The starting design is a 73-residue minibinder that lays a strand and a helix against a MaoC-like domain-containing protein from Actinomycetota.

Target sequence: MDPGTLIPPLLRRIELPDMIAYAGATWDWHRLHYAPEGLDRPVVDGQLFGALLAEQLQNWLGPRARVVRLRFRFRSMVFAGETVRCTGRVTGHDGGLITVEQQVEVVEDGRVAVAPAGAEVRPG

Starting binder: MDYGTWFTILFEDIDISDRLHILPLILDAAERLVLAGQRGDPVDRARVPLPDGLVADLRRDGLEVDVRVRPAN

Predicted starting complex, target first:
Amino acid sequence: MDPGTLIPPLLRRIELPDMIAYAGATWDWHRLHYAPEGLDRPVVDGQLFGALLAEQLQNWLGPRARVVRLRFRFRSMVFAGETVRCTGRVTGHDGGLITVEQQVEVVEDGRVAVAPAGAEVRPG
Amino acid sequence: MDYGTWFTILFEDIDISDRLHILPLILDAAERLVLAGQRGDPVDRARVPLPDGLVADLRRDGLEVDVRVRPAN
């Protein structure tokens, strides 16, 4: 696995039922963010993006891959109905551990939702 | 929310391929630690019980949160 190798992107349109299922899994129903003060567009909880970044890696390397470390930094809000694109590339390989960098962007307008981000992964 | 906050999660010999739903539980606790620190609360650690006999140990240092996921025993 050579540095610079592109990771297959993951695209996900975030729908309200997906946000409800996520809130139920966390027992954190107050994270269903409705836009305050008259905005009718719920805001996606940023913690969902950590899960999407990990899913991107497992889609790439298969179900036996082990995410050893995951790092990310939130930058921008995403609203229900918007599509995110998780992208990435390999930055290193040492001792069977692949180092990658990733980011999450909003397809509709190019906002960066999560950057920088990255992971250390052992392929299965 | 949490612009400038870094999250580092270490999975110690744990296969999480079918357990990615635990990440929201961990990140919710990490956010609470960061918010507490921003308001001057000295709490910089948390332990989060997870499904299937797992636990997450969290440690905050400024805007960084380190997480270790391990078996509870």

All structures and outcomes described here are computed predictions, and none has been checked by experiment.

The binder's first strand pairs with a target strand, with backbone hydrogen bonds running from Phe7, Ile9 and Phe11 to target Phe72, Leu70 and Val68, respectively. After a short loop, the binder's first helix runs back across the target, placing Ile16 against target Val67 and Leu27 against target Gln47 and Phe72. Further along that helix, binder Asp28 and Glu31 form salt bridges with target Arg31. Each step is made on the best design so far, called the reference, and compared with it.

The first step, Trp6Thr in the binder's pairing strand, ranks better than the start. Tryptophan spreads over target Arg71, Arg73 and Pro116, whereas threonine keeps only Arg71. Nearby, binder Gly4 and Thr5 gain backbone hydrogen bonds to target Arg73 and Phe74, although the salt bridge from binder Asp13 to target Arg66 is lost. Removing the bulky ring probably lets the strands pair over a longer stretch. Thr6 is carried forward.

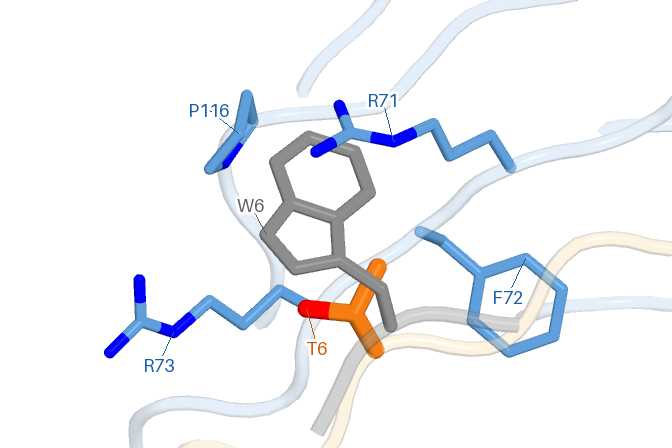
Trp6Thr, with the old side chain in gray, the new one in orange, and target Arg71, Phe72, Arg73 and Pro116 in blue. Each close-up shows one of several predicted models, with close polar atoms joined by dashes; the description keeps to bonds found in a majority of the models.

Phe11Tyr, at the other end of that strand, ranks far worse. In the reference, phenylalanine rests against target Val67, Val68 and Leu70 while its backbone bonds to Val68. The variant cannot be placed reliably on the target, so its contacts are unknown. A plausible cause is that the added hydroxyl finds no polar partner among these aliphatic side chains. Phe11 stays.

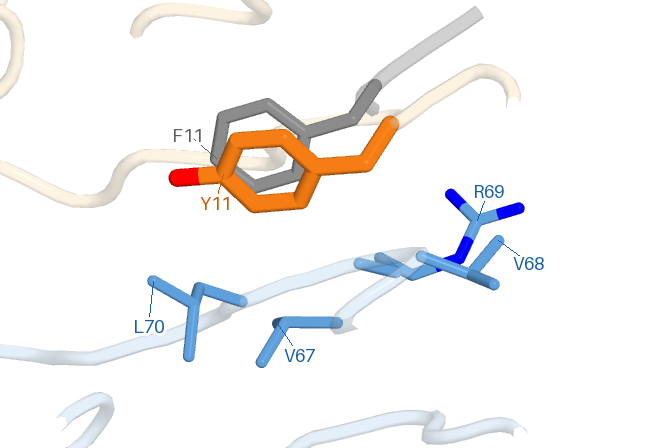
Phe11Tyr, with the variant laid onto the earlier design's pose beside target Val67, Val68, Arg69 and Leu70.

With Gly4Thr, at the beginning of the strand, the design ranks worse. Glycine makes backbone hydrogen bonds to target Arg73 and Phe74, and with threonine the binder's position becomes uncertain. Glycine may allow a close approach or a backbone shape that a branched residue cannot manage, and it is retained.

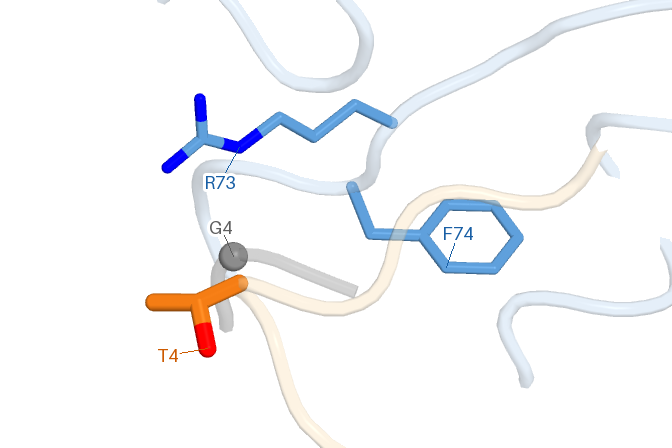
Gly4Thr shown with target Arg73 and Phe74.

The next step combines Thr8Tyr and Ile9Trp in the middle of the strand, and ranks far worse. In the reference, Thr8 lies against target Arg69 and the Ile9 backbone pairs with target Leu70. No dependable arrangement emerges for the variant. Adjacent large rings may obstruct the pairing, but their effects cannot be separated, and both are dropped.

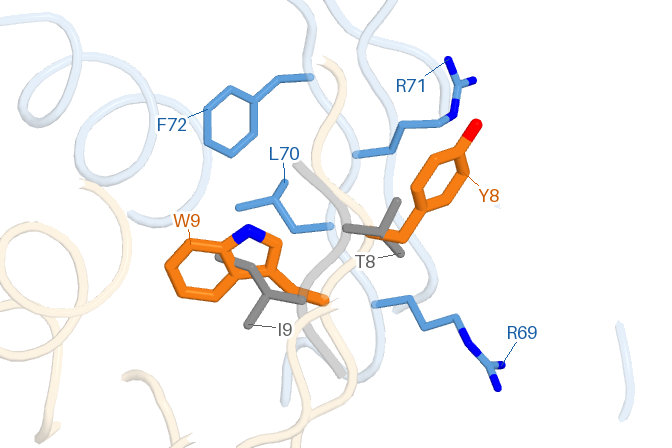
Thr8Tyr and Ile9Trp alongside target Arg69, Leu70, Arg71 and Phe72.

Leu10Ile in the strand, together with Glu31Ala in the helix, leaves the ranking about the same. Leucine only grazes target Val68, while isoleucine leans on target Arg69. Alanine gives up the glutamate's salt bridge to target Arg31 and hydrogen bond to target Gln47, but also removes a negative charge close to target Asp45. Lost attraction and relieved repulsion may roughly cancel. The reference is unchanged.

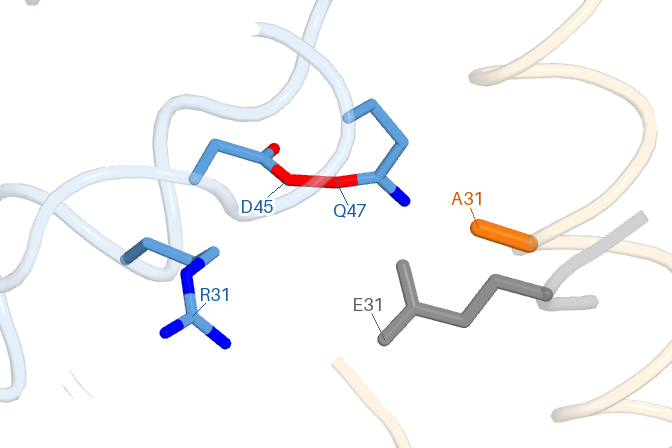
Glu31Ala with target Arg31, Asp45 and Gln47.

Phe7Val in the strand and Asp15Asn in the following loop together rank far better. Valine keeps the backbone bond to target Phe72 but loses the ring's contacts with target Phe72 and Phe74, and binder Leu27 now reaches Phe74. Binder Gly4 loses its bond to target Arg73, and binder Leu23 its contact with target Ala51. In the loop, aspartate just brushes target Arg66, whereas asparagine lightly skirts the stretch from Pro63 to Arg66.

A smaller, strand-favoring residue might make room for the helix to settle, or a neutral amide might suit the loop better. Neither replacement is tested alone, so the gain belongs to the pair, and both enter the reference.

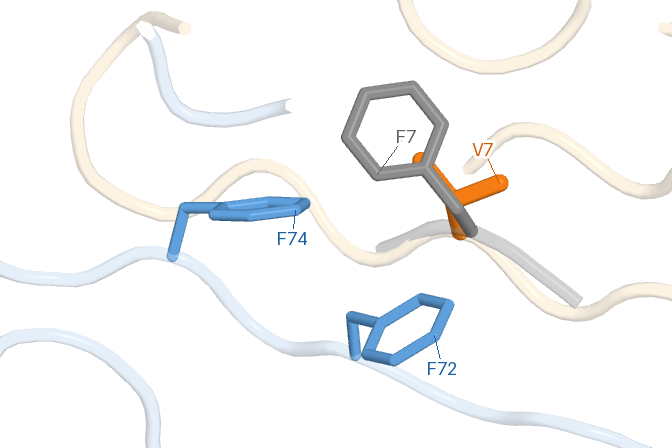
Phe7Val next to target Phe72 and Phe74.

Back in the strand, Thr6Glu ranks about level with this reference. Threonine rests on target Arg71, while glutamate forms salt bridges with both Arg71 and Arg73, and binder Arg19 gains a hydrogen bond to target Gln58. The charges are complementary, but water may compete well for them, leaving little net benefit. Thr6 remains.

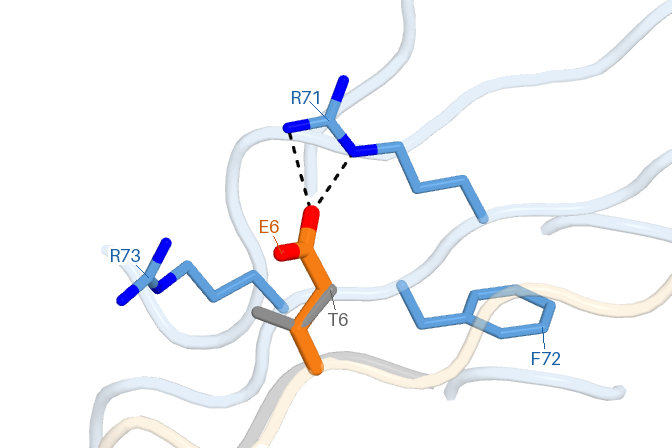
Thr6Glu beside target Arg71, Phe72 and Arg73.

The mid-strand replacement Ile9Gln ranks worse. Glutamine preserves the backbone bond to target Leu70 and even adds packing against that residue, so the contacts do not explain the decline. Isoleucine branches at the beta carbon, which favors an extended backbone, and a flexible polar side chain may support the strand less well. Glutamine is not adopted.

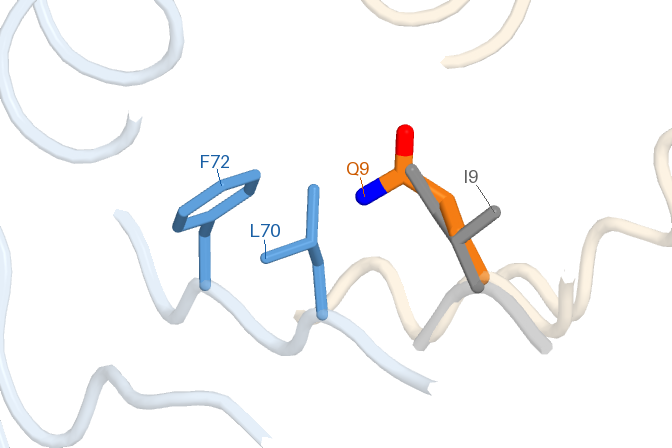
Ile9Gln with target Leu70 and Phe72.

At the same position, Ile9Phe also ranks worse. The backbone bond survives and the ring reaches target Phe72, while binder Thr8 and Ser17 pick up contacts with target Arg71 and Gln58. However, binder Phe11 and Leu23 both come away from target Leu70, and binder Leu27 leaves target Phe74. The ring appears to gain its own contact at its neighbors' expense. Ile9 is kept, and a preference for a compact, branched hydrophobic residue would fit the glutamine, phenylalanine and tryptophan variants alike.

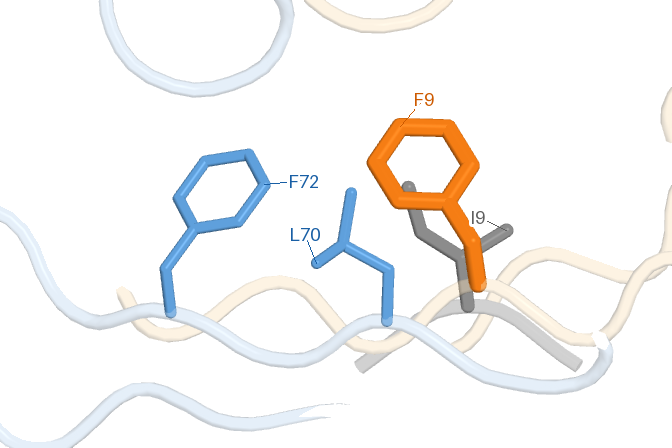
Ile9Phe with target Leu70 and Phe72.

One residue along, Leu10Val makes no appreciable difference to the ranking. Leucine has only glancing contact with target Val68 and Arg69. Valine sits more closely against Arg69, but binder Phe11 loses its packing on target Val68. The exchange seems roughly even, and Leu10 stays.

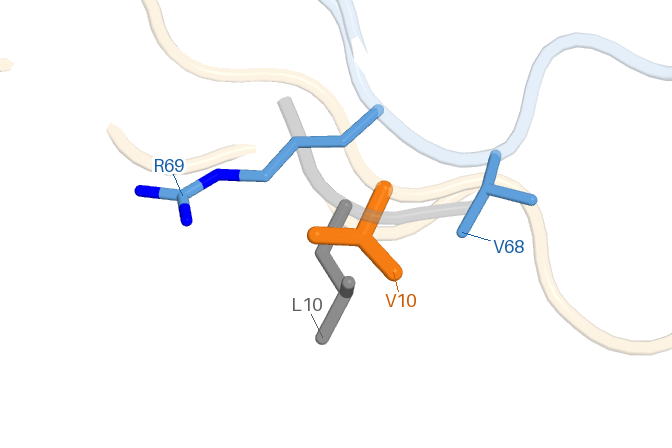
Leu10Val near target Val68 and Arg69.

Ile16Val, at the start of the helix, ranks about the same as the reference. Isoleucine touches target Leu57, Gln58, Ala65 and Val67 and makes a backbone bond with Ala65. Valine retains only the Val67 contact, and binder Ser17 loses a hydrogen bond to the backbone of target Pro63. The contacts do not reveal why these losses cost so little. The reference keeps Ile16.

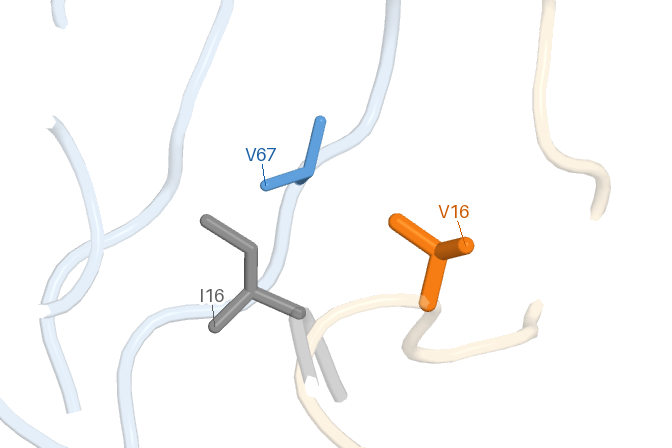
Ile16Val beside target Val67, with the old binder laid onto the new pose.

Pairing Thr6Lys in the strand with Asp28Pro in the helix gives a design that ranks far worse. Lysine loses the threonine's contact with target Arg71 and only skims target Phe72 and Arg73, bringing positive charge to an arginine-rich surface. Proline meets target Gln47 and removes a like-charge pairing with the target's own Asp28, but forfeits the salt bridge to target Arg31. It also lacks the amide hydrogen needed within a helix. Charge repulsion, the lost bridge or helix distortion could each contribute, and neither replacement is kept.

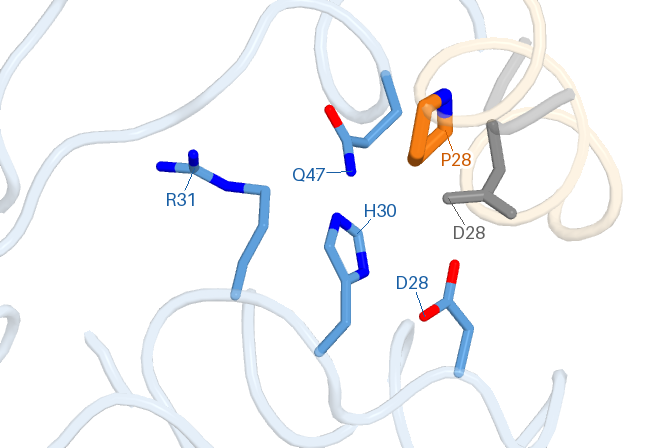
Binder Asp28Pro with target Asp28, His30, Arg31 and Gln47.

Asp2Ser, in the binder's N-terminal loop, ranks on a par with the reference. Both residues make only faint contact with target Phe74, which suggests that this side chain contributes little to the interface. Asp2 is left in place.

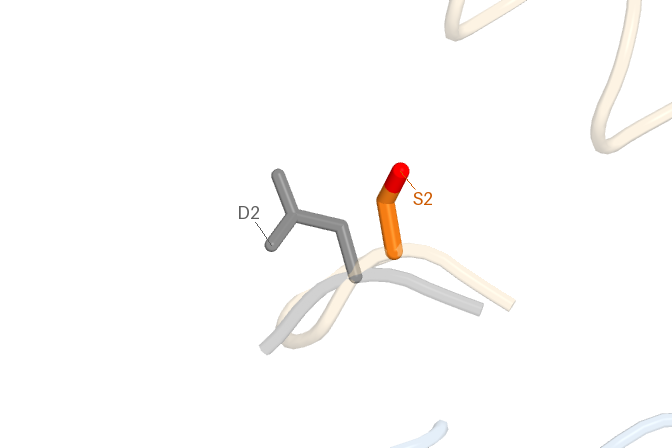
Asp2Ser, with no target residue close enough to be drawn.

The strand replacement Leu10Ile, now made alone, ranks about the same. Like valine, isoleucine turns a light touch on target Val68 and Arg69 into closer packing on Arg69, while binder Phe11 loses its packing on Val68. These aliphatic residues look interchangeable here, and the reference stands.

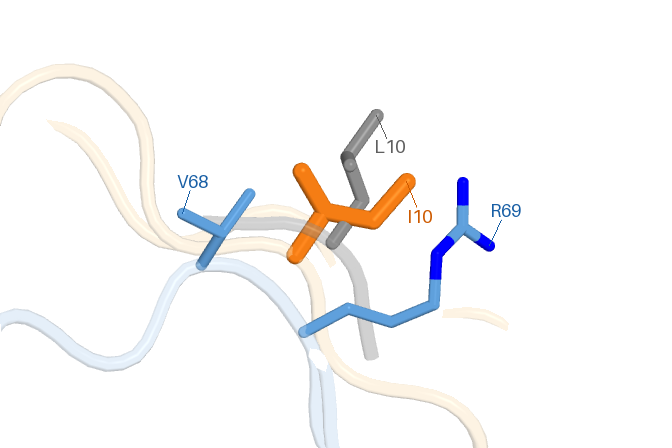
Leu10Ile near target Val68 and Arg69.

With Ile14Gly, in the loop between strand and helix, the design ranks better. Both residues bond to target Val67 through the backbone, so the contact changes lie elsewhere. Binder Asn15 now rests against target Arg64, and binder Arg19 takes over from Ile16 in touching target Val67. Glycine's freedom probably lets the loop follow the target more comfortably. This variant becomes the reference.

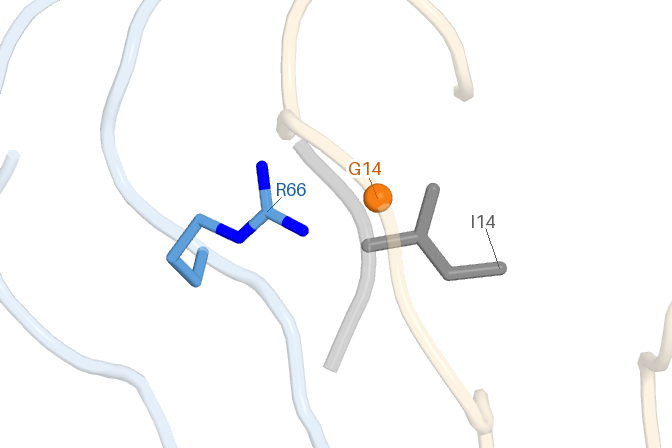
Ile14Gly shown with target Arg66.

Leu20Phe, in the helix, ranks worse. Leucine sits against target Ala54; phenylalanine keeps that contact and extends to target Gln58, while binder Thr6 gains contact with target Arg71. The binder's loop, however, loses the Asp13 salt bridge to target Arg66, the Gly14 backbone bond to target Val67 and the Asn15 contact with target Arg64. The larger ring may shift the helix enough to pull the loop away. Leu20 is retained.

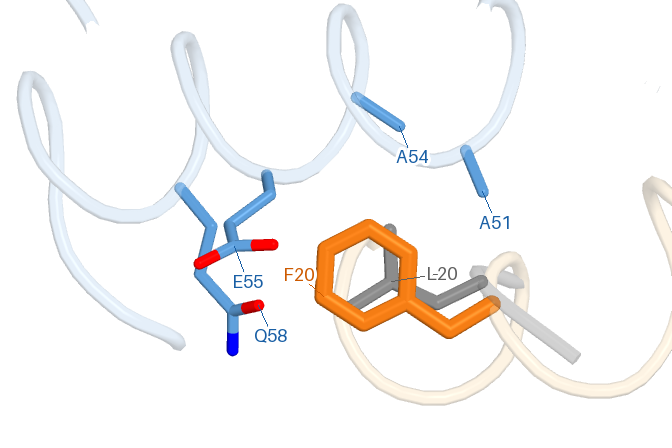
Leu20Phe with target Ala51, Ala54, Glu55 and Gln58.

The best design overall carries Trp6Thr, Phe7Val, Ile14Gly and Asp15Asn. It ranks far better than the start, and its interface is predicted with confidence.

Final binder: MDYGTTVTILFEDGNISDRLHILPLILDAAERLVLAGQRGDPVDRARVPLPDGLVADLRRDGLEVDVRVRPAN

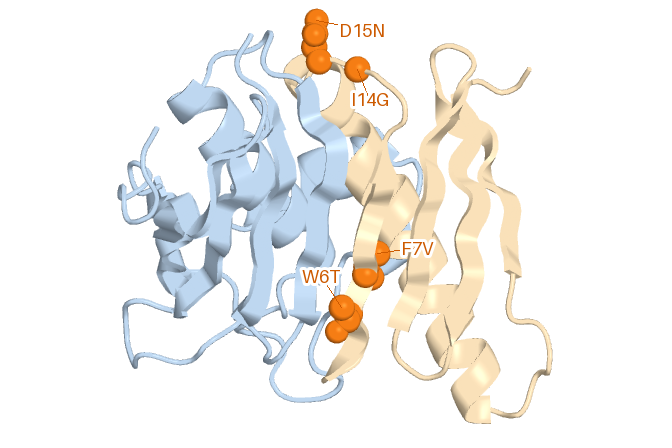
The whole final complex, with the target in pale blue, the binder in pale orange and the side chains that differ from the start as orange spheres.

For this target, the predictions favor a binder strand that pairs along target Val68 to Phe74 through the backbones of Gly4, Thr5, Val7, Ile9 and Phe11. They prefer mostly modest side chains on it: glycine at position 4, threonine or glutamate over tryptophan at 6, and isoleucine at 9. Valine at 7 is supported jointly with asparagine at 15. Position 11 calls for a nonpolar ring against target Val67, Val68 and Leu70, while position 10 accepts leucine, isoleucine or valine.

Beyond the strand, the favored binder has a flexible glycine at 14, isoleucine or valine at 16, and leucine at 20 against target Ala54. Its Leu23 and Leu27 cover target Leu70, Phe72 and Phe74, though neither is varied. Its Asp28 and Glu31 face target Arg31, and the glutamate appears dispensable. The predictions argue against a hydroxyl on the ring at 11, glutamine at 9 and aromatic bulk at 9 or 20, as well as the combinations of large rings at 8 and 9, or lysine at 6 with proline at 28. Extra contact from one side chain is a poor guide here, and is best avoided when it comes at the expense of backbone pairing or neighboring hydrophobic packing.